# Shaping a minibinder for a MerR family regulator

A lone tryptophan sits on a helix of our target, a MerR family transcriptional regulator from Oenococcus sicerae. It has a valine beside it and a run of acidic residues just upstream.

The target sequence: MLSVKDVSKRLHLTAYTIRYYDDQGLFPNTSRDVNNQRQFAEDDLVWIHTIDCFRQAGMTVKELRHYTDLVQSGPSTQAERYQMILKLQKKAVSEMAAIQKRMIVINRKLAFYGQALTSDEKNQS

The 82-residue starting minibinder: MSSKLTVFQLKFFVEFFVGAPFGPDEELLEILKKIIKKEIKKAKKAGDDKLAEILKQLEKQVEKVIKNIKKVKKKSKKKKKR

Modelled complex:
């Protein structure tokens, strides 16, 4: 059995993140030892990693709870799971567009200040 | 309803890790293989030969992915001789 610290080390997640995911009901198999400490089986590492991958991809906790319920229900939910992934893709595309617009603003400011600094250095040298 | 892993969840994990040439953690693939082997044992003890066969096919898919990862690593280490 693995402690929260063991899982944290194995998956490179903070103990806070692991406890948060568990508190949100994302882990189906979590148990407690005699000291009321969370304990995990080695098999749980695959599930916990998958949960974190979807969180990093932009699923909200609410969406991920629904997604995990669909996975547990079996192959009949495959079409709905596919639609959830398409929604996640659309969200990621929108975020990429927003980052591109942000970079335009940043690059314009860098160009402005870069020219100003180059002119000042010439005059001071 | 049990929170135990089902064959459908195992198929999902296999599909999740397939086709990611540098994405799958080899350690996690080995854990997944151990899980499948354990479920094959349970299915055989329960006399569920159909389930055992399905799980053996999943094990073969995981083994193929592990072999391909090792092949890619071996090929990248190969030095030019000629």

All structures and binding effects here are computed rather than measured, so they may be mistaken. The starting binder cannot be placed on the target with confidence. Each design mutates the current lead, meaning the best binder so far.

## 1. F16->N

Is F16->N, in binder helix 1, likely to harm binding? Yes, it is predicted to. Neither version settles into a reliable pose, so contacts cannot tell us why. F16 stays.

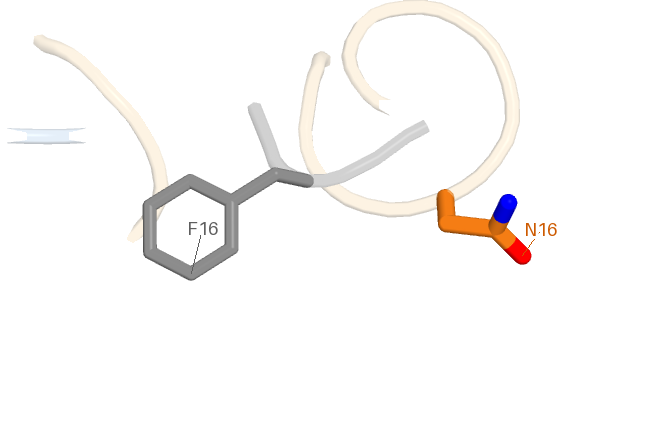
F16->N with the old binder laid onto the new pose, old side chain gray and new orange; target residues, blue elsewhere, are too distant to draw. Only one of the repeated predictions is pictured each time, with dashes for its possible hydrogen bonds; a bond that most other predictions lack is treated as absent in the text.

## 2. Q9->Y, F13->Q and F17->W

Imagine helix 1 carrying Q9->Y, F13->Q and F17->W: how would affinity compare? It is predicted to be roughly unchanged. Y9 rests on target W47, Q13 touches target V46 and hydrogen-bonds to T50, and W17 meets target V46 and H49. These plausible contacts bring no clear advantage, and the mutations are dropped.

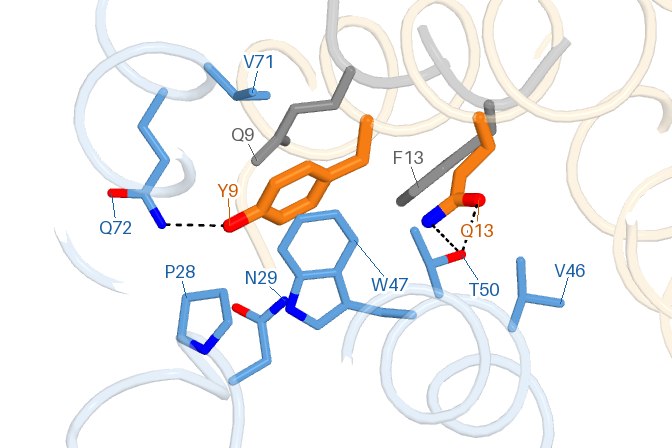
F13->Q and Q9->Y near target V46, W47 and T50.

## 3. I31->D

Does I31->D, in helix 2, make the binder hold more tightly or more loosely? More loosely, by prediction. Aspartate generally suits the body of a helix poorly, but there is no trustworthy pose to explain the result. I31 remains.

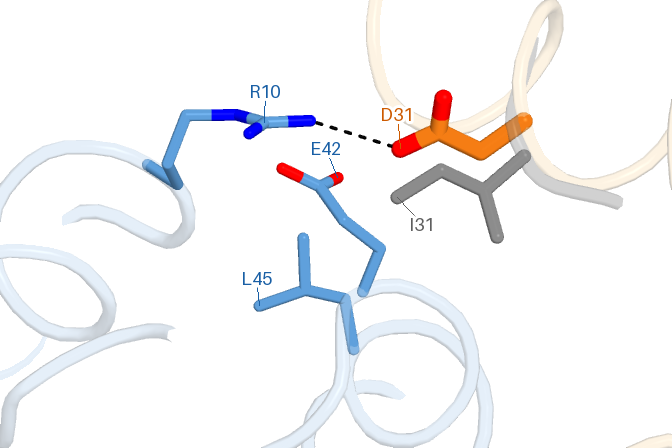
I31->D, with the old binder overlaid on the new pose, near target R10, E42 and L45.

## 4. L5->Y

Is L5->Y, in the binder's opening loop, a gain or a loss? A predicted gain. Where leucine had no dependable placement, tyrosine hydrogen-bonds to the backbone of target D43. Its hydroxyl may help anchor the loop, and this design becomes the current lead.

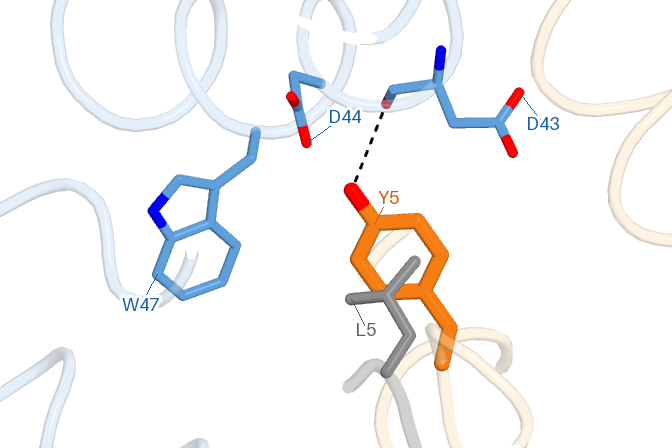
L5->Y beside target D43, D44 and W47.

## 5. F12->M

What does F12->M, in helix 1, do to affinity? It raises predicted affinity. F12 lies against target T50, F54, Y67 and V71, whereas methionine only grazes Y67. Elsewhere, though, binder Y5 gains target V46 and W47, and binder F8 reaches target Q78. Trading a rigid ring for a flexible chain may let the binder seat better. M12 is kept.

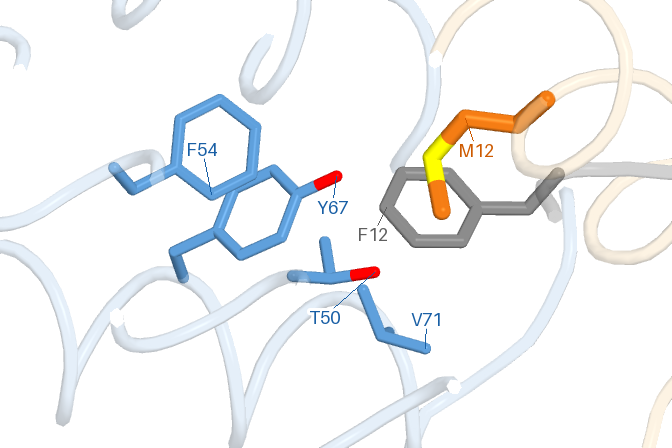
F12->M among target T50, F54, Y67 and V71.

## 6. Y5->F and M12->S

Are Y5->F in the loop and M12->S in helix 1 likely to hurt? Yes, modelled binding weakens. Lacking the hydroxyl, F5 loses the hydrogen bond to target D43, and it leaves target V46 and W47. S12 finds no lasting partner, and binder Q9 loses target V71. Either mutation could be responsible, and neither is kept.

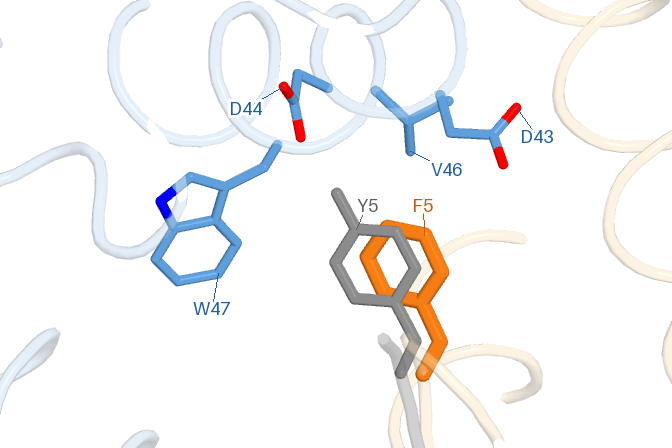
Y5->F near target D43, D44, V46 and W47.

## 7. K34->R

Suppose the only change is K34->R, in helix 2: how does affinity compare? It is computed to be lower. Arginine forms a salt bridge with target E42, which lysine merely brushes, but binder Y5 comes away from target V46 and W47. The charge pair may not repay that lost packing, so K34 stays.

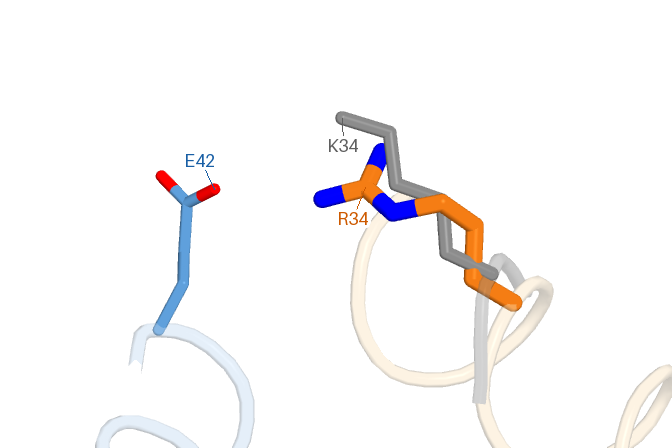
K34->R beside target E42.

## 8. F8->P and I35->M

With F8->P in helix 1 and I35->M in helix 2, is binding tighter or looser? Tighter, the prediction says. Position 8 trades target Q78 for V71, while M35 keeps isoleucine's partners, target D43 and V46. Binder Y5 moves its hydrogen bond from the target's D43 backbone to D44, nestling against both and leaving V46. Binder Q9 loses target V71.

Proline is often tolerated at a helix's start and may reposition the loop, but the two effects cannot be separated. Both mutations go forward.

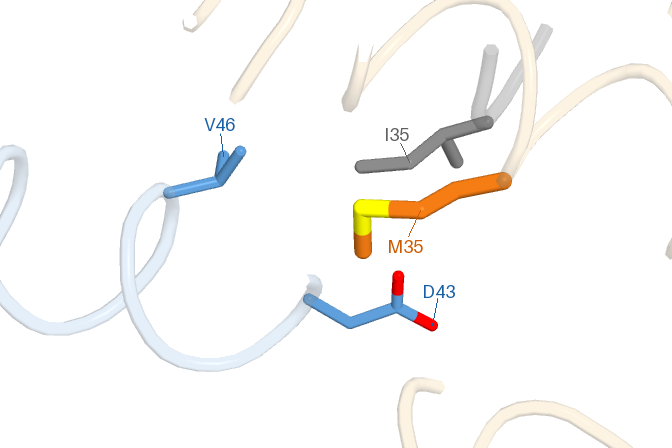
I35->M against target D43 and V46.

## 9. F13->M

Does F13->M, in helix 1, count as a gain or a loss? A gain in modelled binding. Both side chains touch target V46, W47 and T50, so the contacts alone don't explain it. Methionine may simply mould itself to that surface better. It joins the current lead.

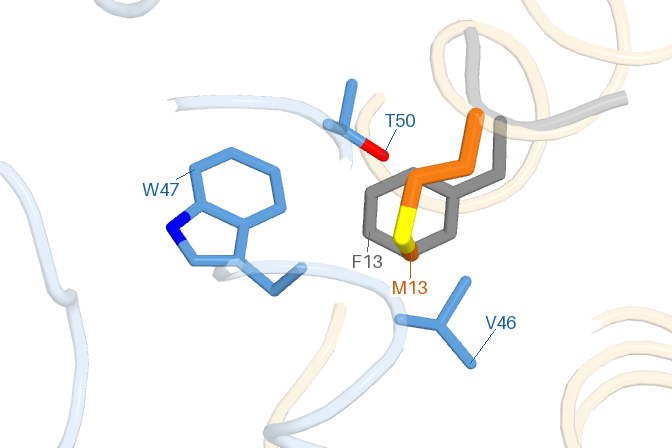
F13->M against target V46, W47 and T50.

## 10. E27->M

What happens to affinity with E27->M, in helix 2? It is expected to stay about the same. A salt bridge with target R10 gives way to a glancing contact, suggesting that this charge pair adds little overall. The current lead keeps E27.

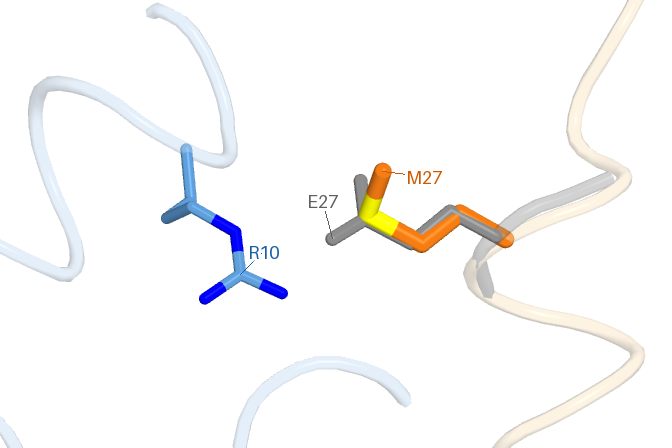
E27->M beside target R10.

## 11. K4->Q and Q9->W

Are K4->Q in the loop and Q9->W in helix 1 likely to be harmful? Yes, and the predicted loss is large. Q4 touches target N29 without K4's backbone hydrogen bond. W9 keeps target W47 and Q72 and adds V71, while binder T6 loses target Q72. Binder M12 swaps target Y67 for F54, and binder I31 gains target L45.

A bulky indole could be displacing its neighbours, or the loop could be losing its anchor. Both mutations are discarded.

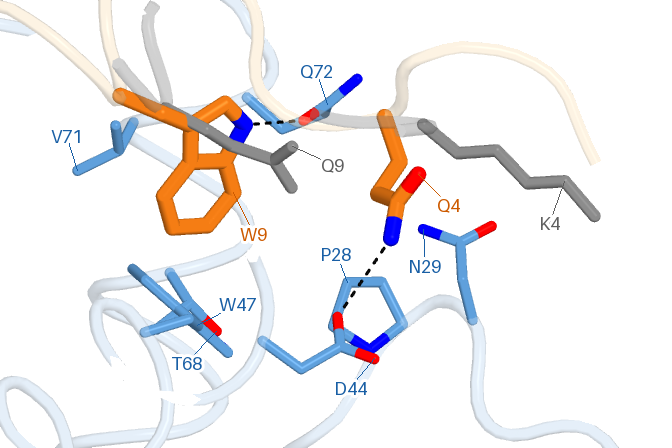
Q9->W and K4->Q near target N29, W47, V71 and Q72.

## 12. Q9->L

Picture the current lead with just Q9->L in helix 1: how would it compare? Its predicted affinity is similar. Leucine covers target W47 and Q72 as glutamine does. Binder T6 loses its hydrogen bond and packing with target Q72, perhaps offset by binder K4 meeting target P28 and binder M12 meeting target F54. Q9 stays.

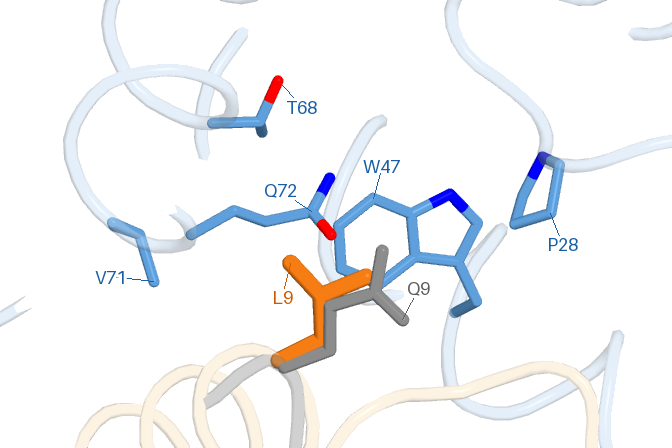
Q9->L near target P28, W47 and Q72.

## 13. M35->Q

Does M35->Q, in helix 2, tighten or loosen binding? It is predicted to loosen it. Glutamine still touches target D43 but gives up V46. Its polar amide is probably a poorer neighbour for valine than methionine's greasy tip, so M35 remains.

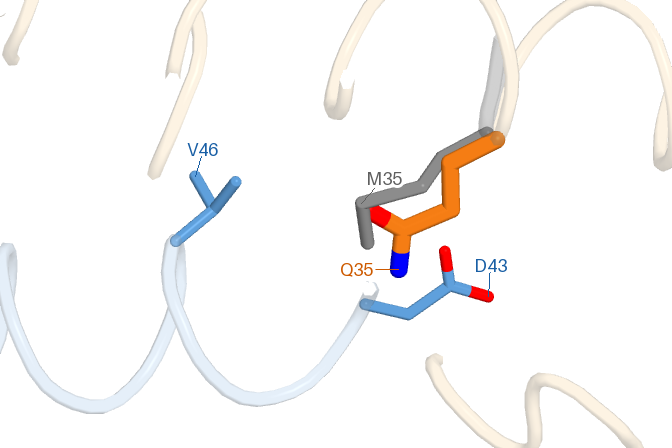
M35->Q beside target D43 and V46.

## 14. T6->Q, L28->Y and I31->K

Is T6->Q in the loop, with L28->Y and I31->K in helix 2, a gain or a loss? A large predicted loss. Q6 lets go of target Q72, and Y28 keeps target L11 and H49 but trades L45 for V46. K31 still touches target V46 and pairs with E42, yet brings its positive charge close to target R10.

Binder F17 also loses target V46, although binder K4 and M12 pick up target P28 and F54, respectively. Repulsion and crowding are plausible causes, but no single mutation can be blamed. None is kept.

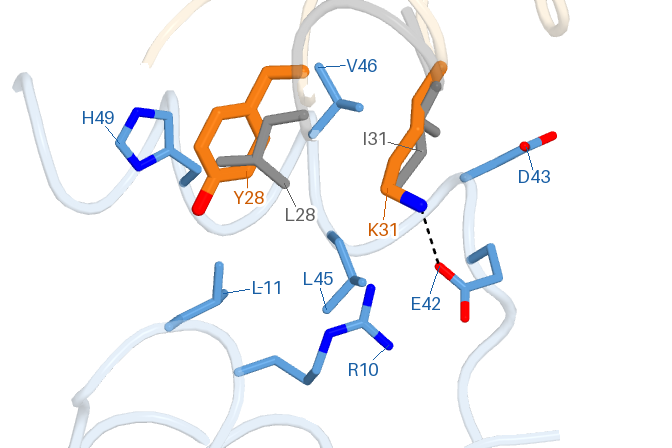
L28->Y and I31->K among target R10, L11, E42, L45, V46 and H49.

## 15. M12->Q and E27->Q

What do M12->Q in helix 1 and E27->Q in helix 2 do to affinity? They are computed to reduce it. M12 by now touches target W47, Y67 and V71, of which glutamine retains only V71. Q27 loses the salt bridge to target R10, while binder K4 adds contacts with target P28 and N29.

Since that bridge is dispensable in design 10, lost nonpolar packing at position 12 is a reasonable, though unproven, explanation. The current lead stands.

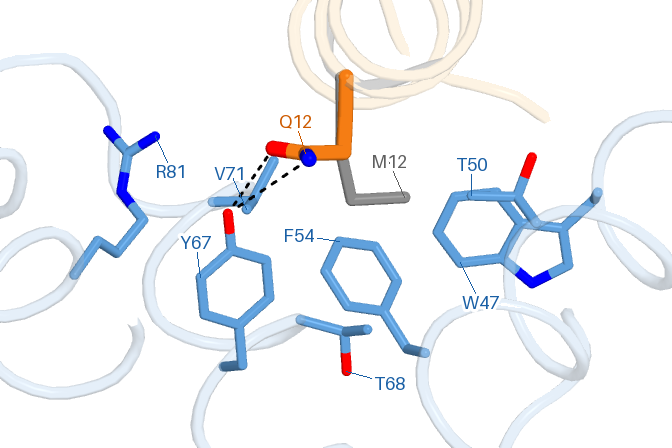
M12->Q near target W47, Y67 and V71.

## 16. M35->Y

Is M35->Y, in helix 2, likely to damage binding? Yes, according to the prediction. Tyrosine hydrogen-bonds to target D43 but, like glutamine, loses V46. Binder Y5 also shifts, shedding packing with target P28 and D43 and moving its hydrogen bond from D44 to the D43 backbone. Covering the target's valine again seems to matter, and M35 stays.

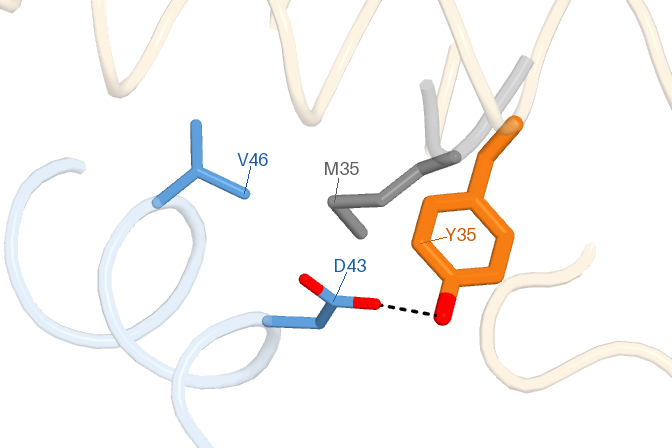
M35->Y beside target D43 and V46.

## 17. T6->A, F17->I and L28->V

Imagine T6->A in the loop, F17->I in helix 1 and L28->V in helix 2: where would affinity land? Below the current lead's, as modelled. A6 loses target Q72, I17 trades target V46 for T50, and V28 exchanges target L11 and L45 for V46. Both helical positions keep target H49.

Binder F16 slips off target T50, while binder K4 gains target P28 and binder M12 gains target F54. The smaller side chains may together fill the interface less well, and all are dropped.

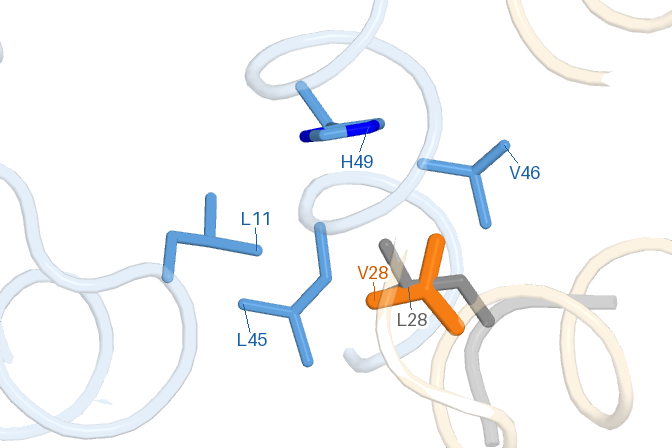
L28->V near target L11, L45, V46 and H49.

## 18. F16->N and K38->R

Do F16->N in helix 1 and K38->R in helix 2 give a tighter or looser hold? A tighter one is predicted. N16 keeps target T50 and C53 but releases F54, and binder M12 spreads onto target T50 and F54. R38 preserves lysine's salt bridge with target D43, and binder S3 gains a hydrogen bond to target D44.

F16->N alone fares worse in design 1, so the changed surroundings or the accompanying arginine may make the difference. Both mutations are carried forward.

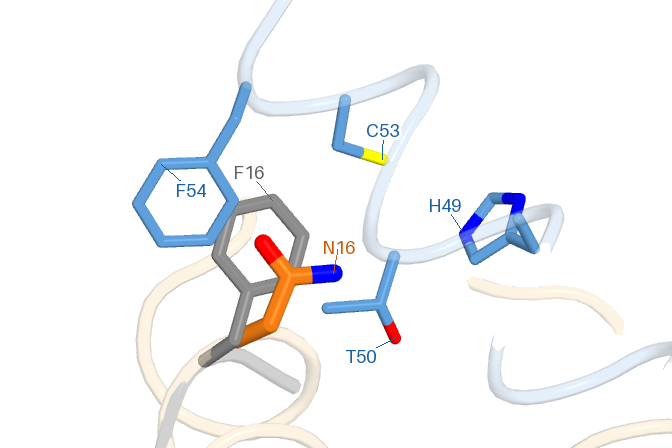
F16->N near target H49, T50, C53 and F54.

## 19. K4->R, F22->E and P24->A

Are the loop mutations K4->R, F22->E and P24->A a gain or a loss? A computed gain. R4 retains the backbone hydrogen bond to target N29 and also bonds to that residue's own backbone. It leans on target N29 and A41 and forms a salt bridge with target D44, which binder S3 releases.

Binder positions 22 and 24 have no persistent target contact before or after. The visible gains are at R4, though indirect effects from the other mutations remain possible. All are kept.

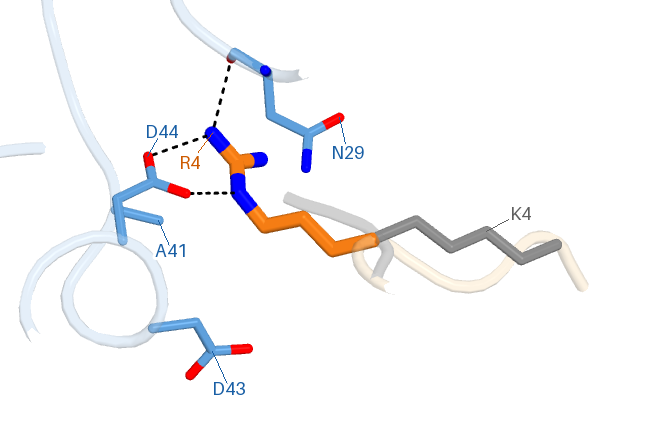
K4->R among target N29, A41, D43 and D44.

## What this target wants from a binder

Design 19 is the best overall, with far better predicted binding than the start and a confidently modelled interface. It carries K4->R, L5->Y, F8->P, F12->M, F13->M, F16->N, F22->E, P24->A, I35->M and K38->R.

Its sequence: MSSRYTVPQLKMMVENFVGAPEGADEELLEILKKMIKREIKKAKKAGDDKLAEILKQLEKQVEKVIKNIKKVKKKSKKKKKR

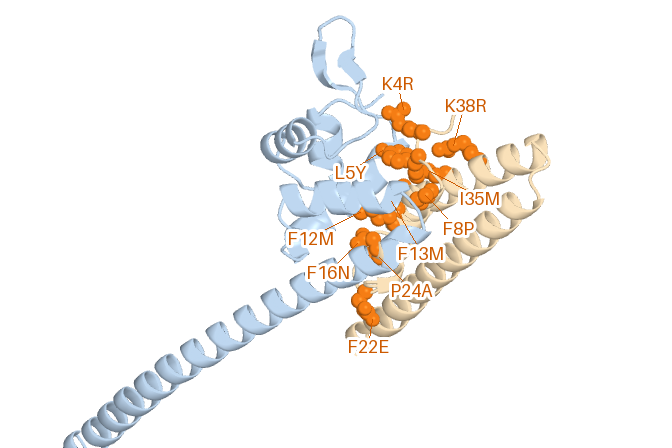
The final complex, with the target pale blue, the binder pale orange and side chains that differ from the start as orange spheres.

The predictions favor flexible, nonpolar side chains over the target surface around V46, W47 and T50. Methionine beats phenylalanine at binder positions 12 and 13, and beats glutamine and tyrosine at 35. Binder I31 and L32 also cover target V46, binder L28 sits against target L11, L45 and H49, and binder F17 meets H49 too. Binder P8 and N16 border this core, though each is favored only alongside another mutation.

At the target's acidic D43 and D44, the predictions favor a tyrosine at binder position 5 that can both pack and hydrogen-bond. Arginines at 4 and 38 supply complementary charge, though neither is tested alone. There is more freedom at binder position 9, which accepts leucine, and at 27, which accepts methionine.

The predictions argue against charge at binder position 31, where aspartate fares poorly alone and lysine in combination. Combinations with a polar residue at 12, tryptophan at 9, or tyrosine or valine at 28 are also disfavored. Above all, they discourage gaining a salt bridge or hydrogen bond at the cost of uncovering the nonpolar patch at target V46 and W47.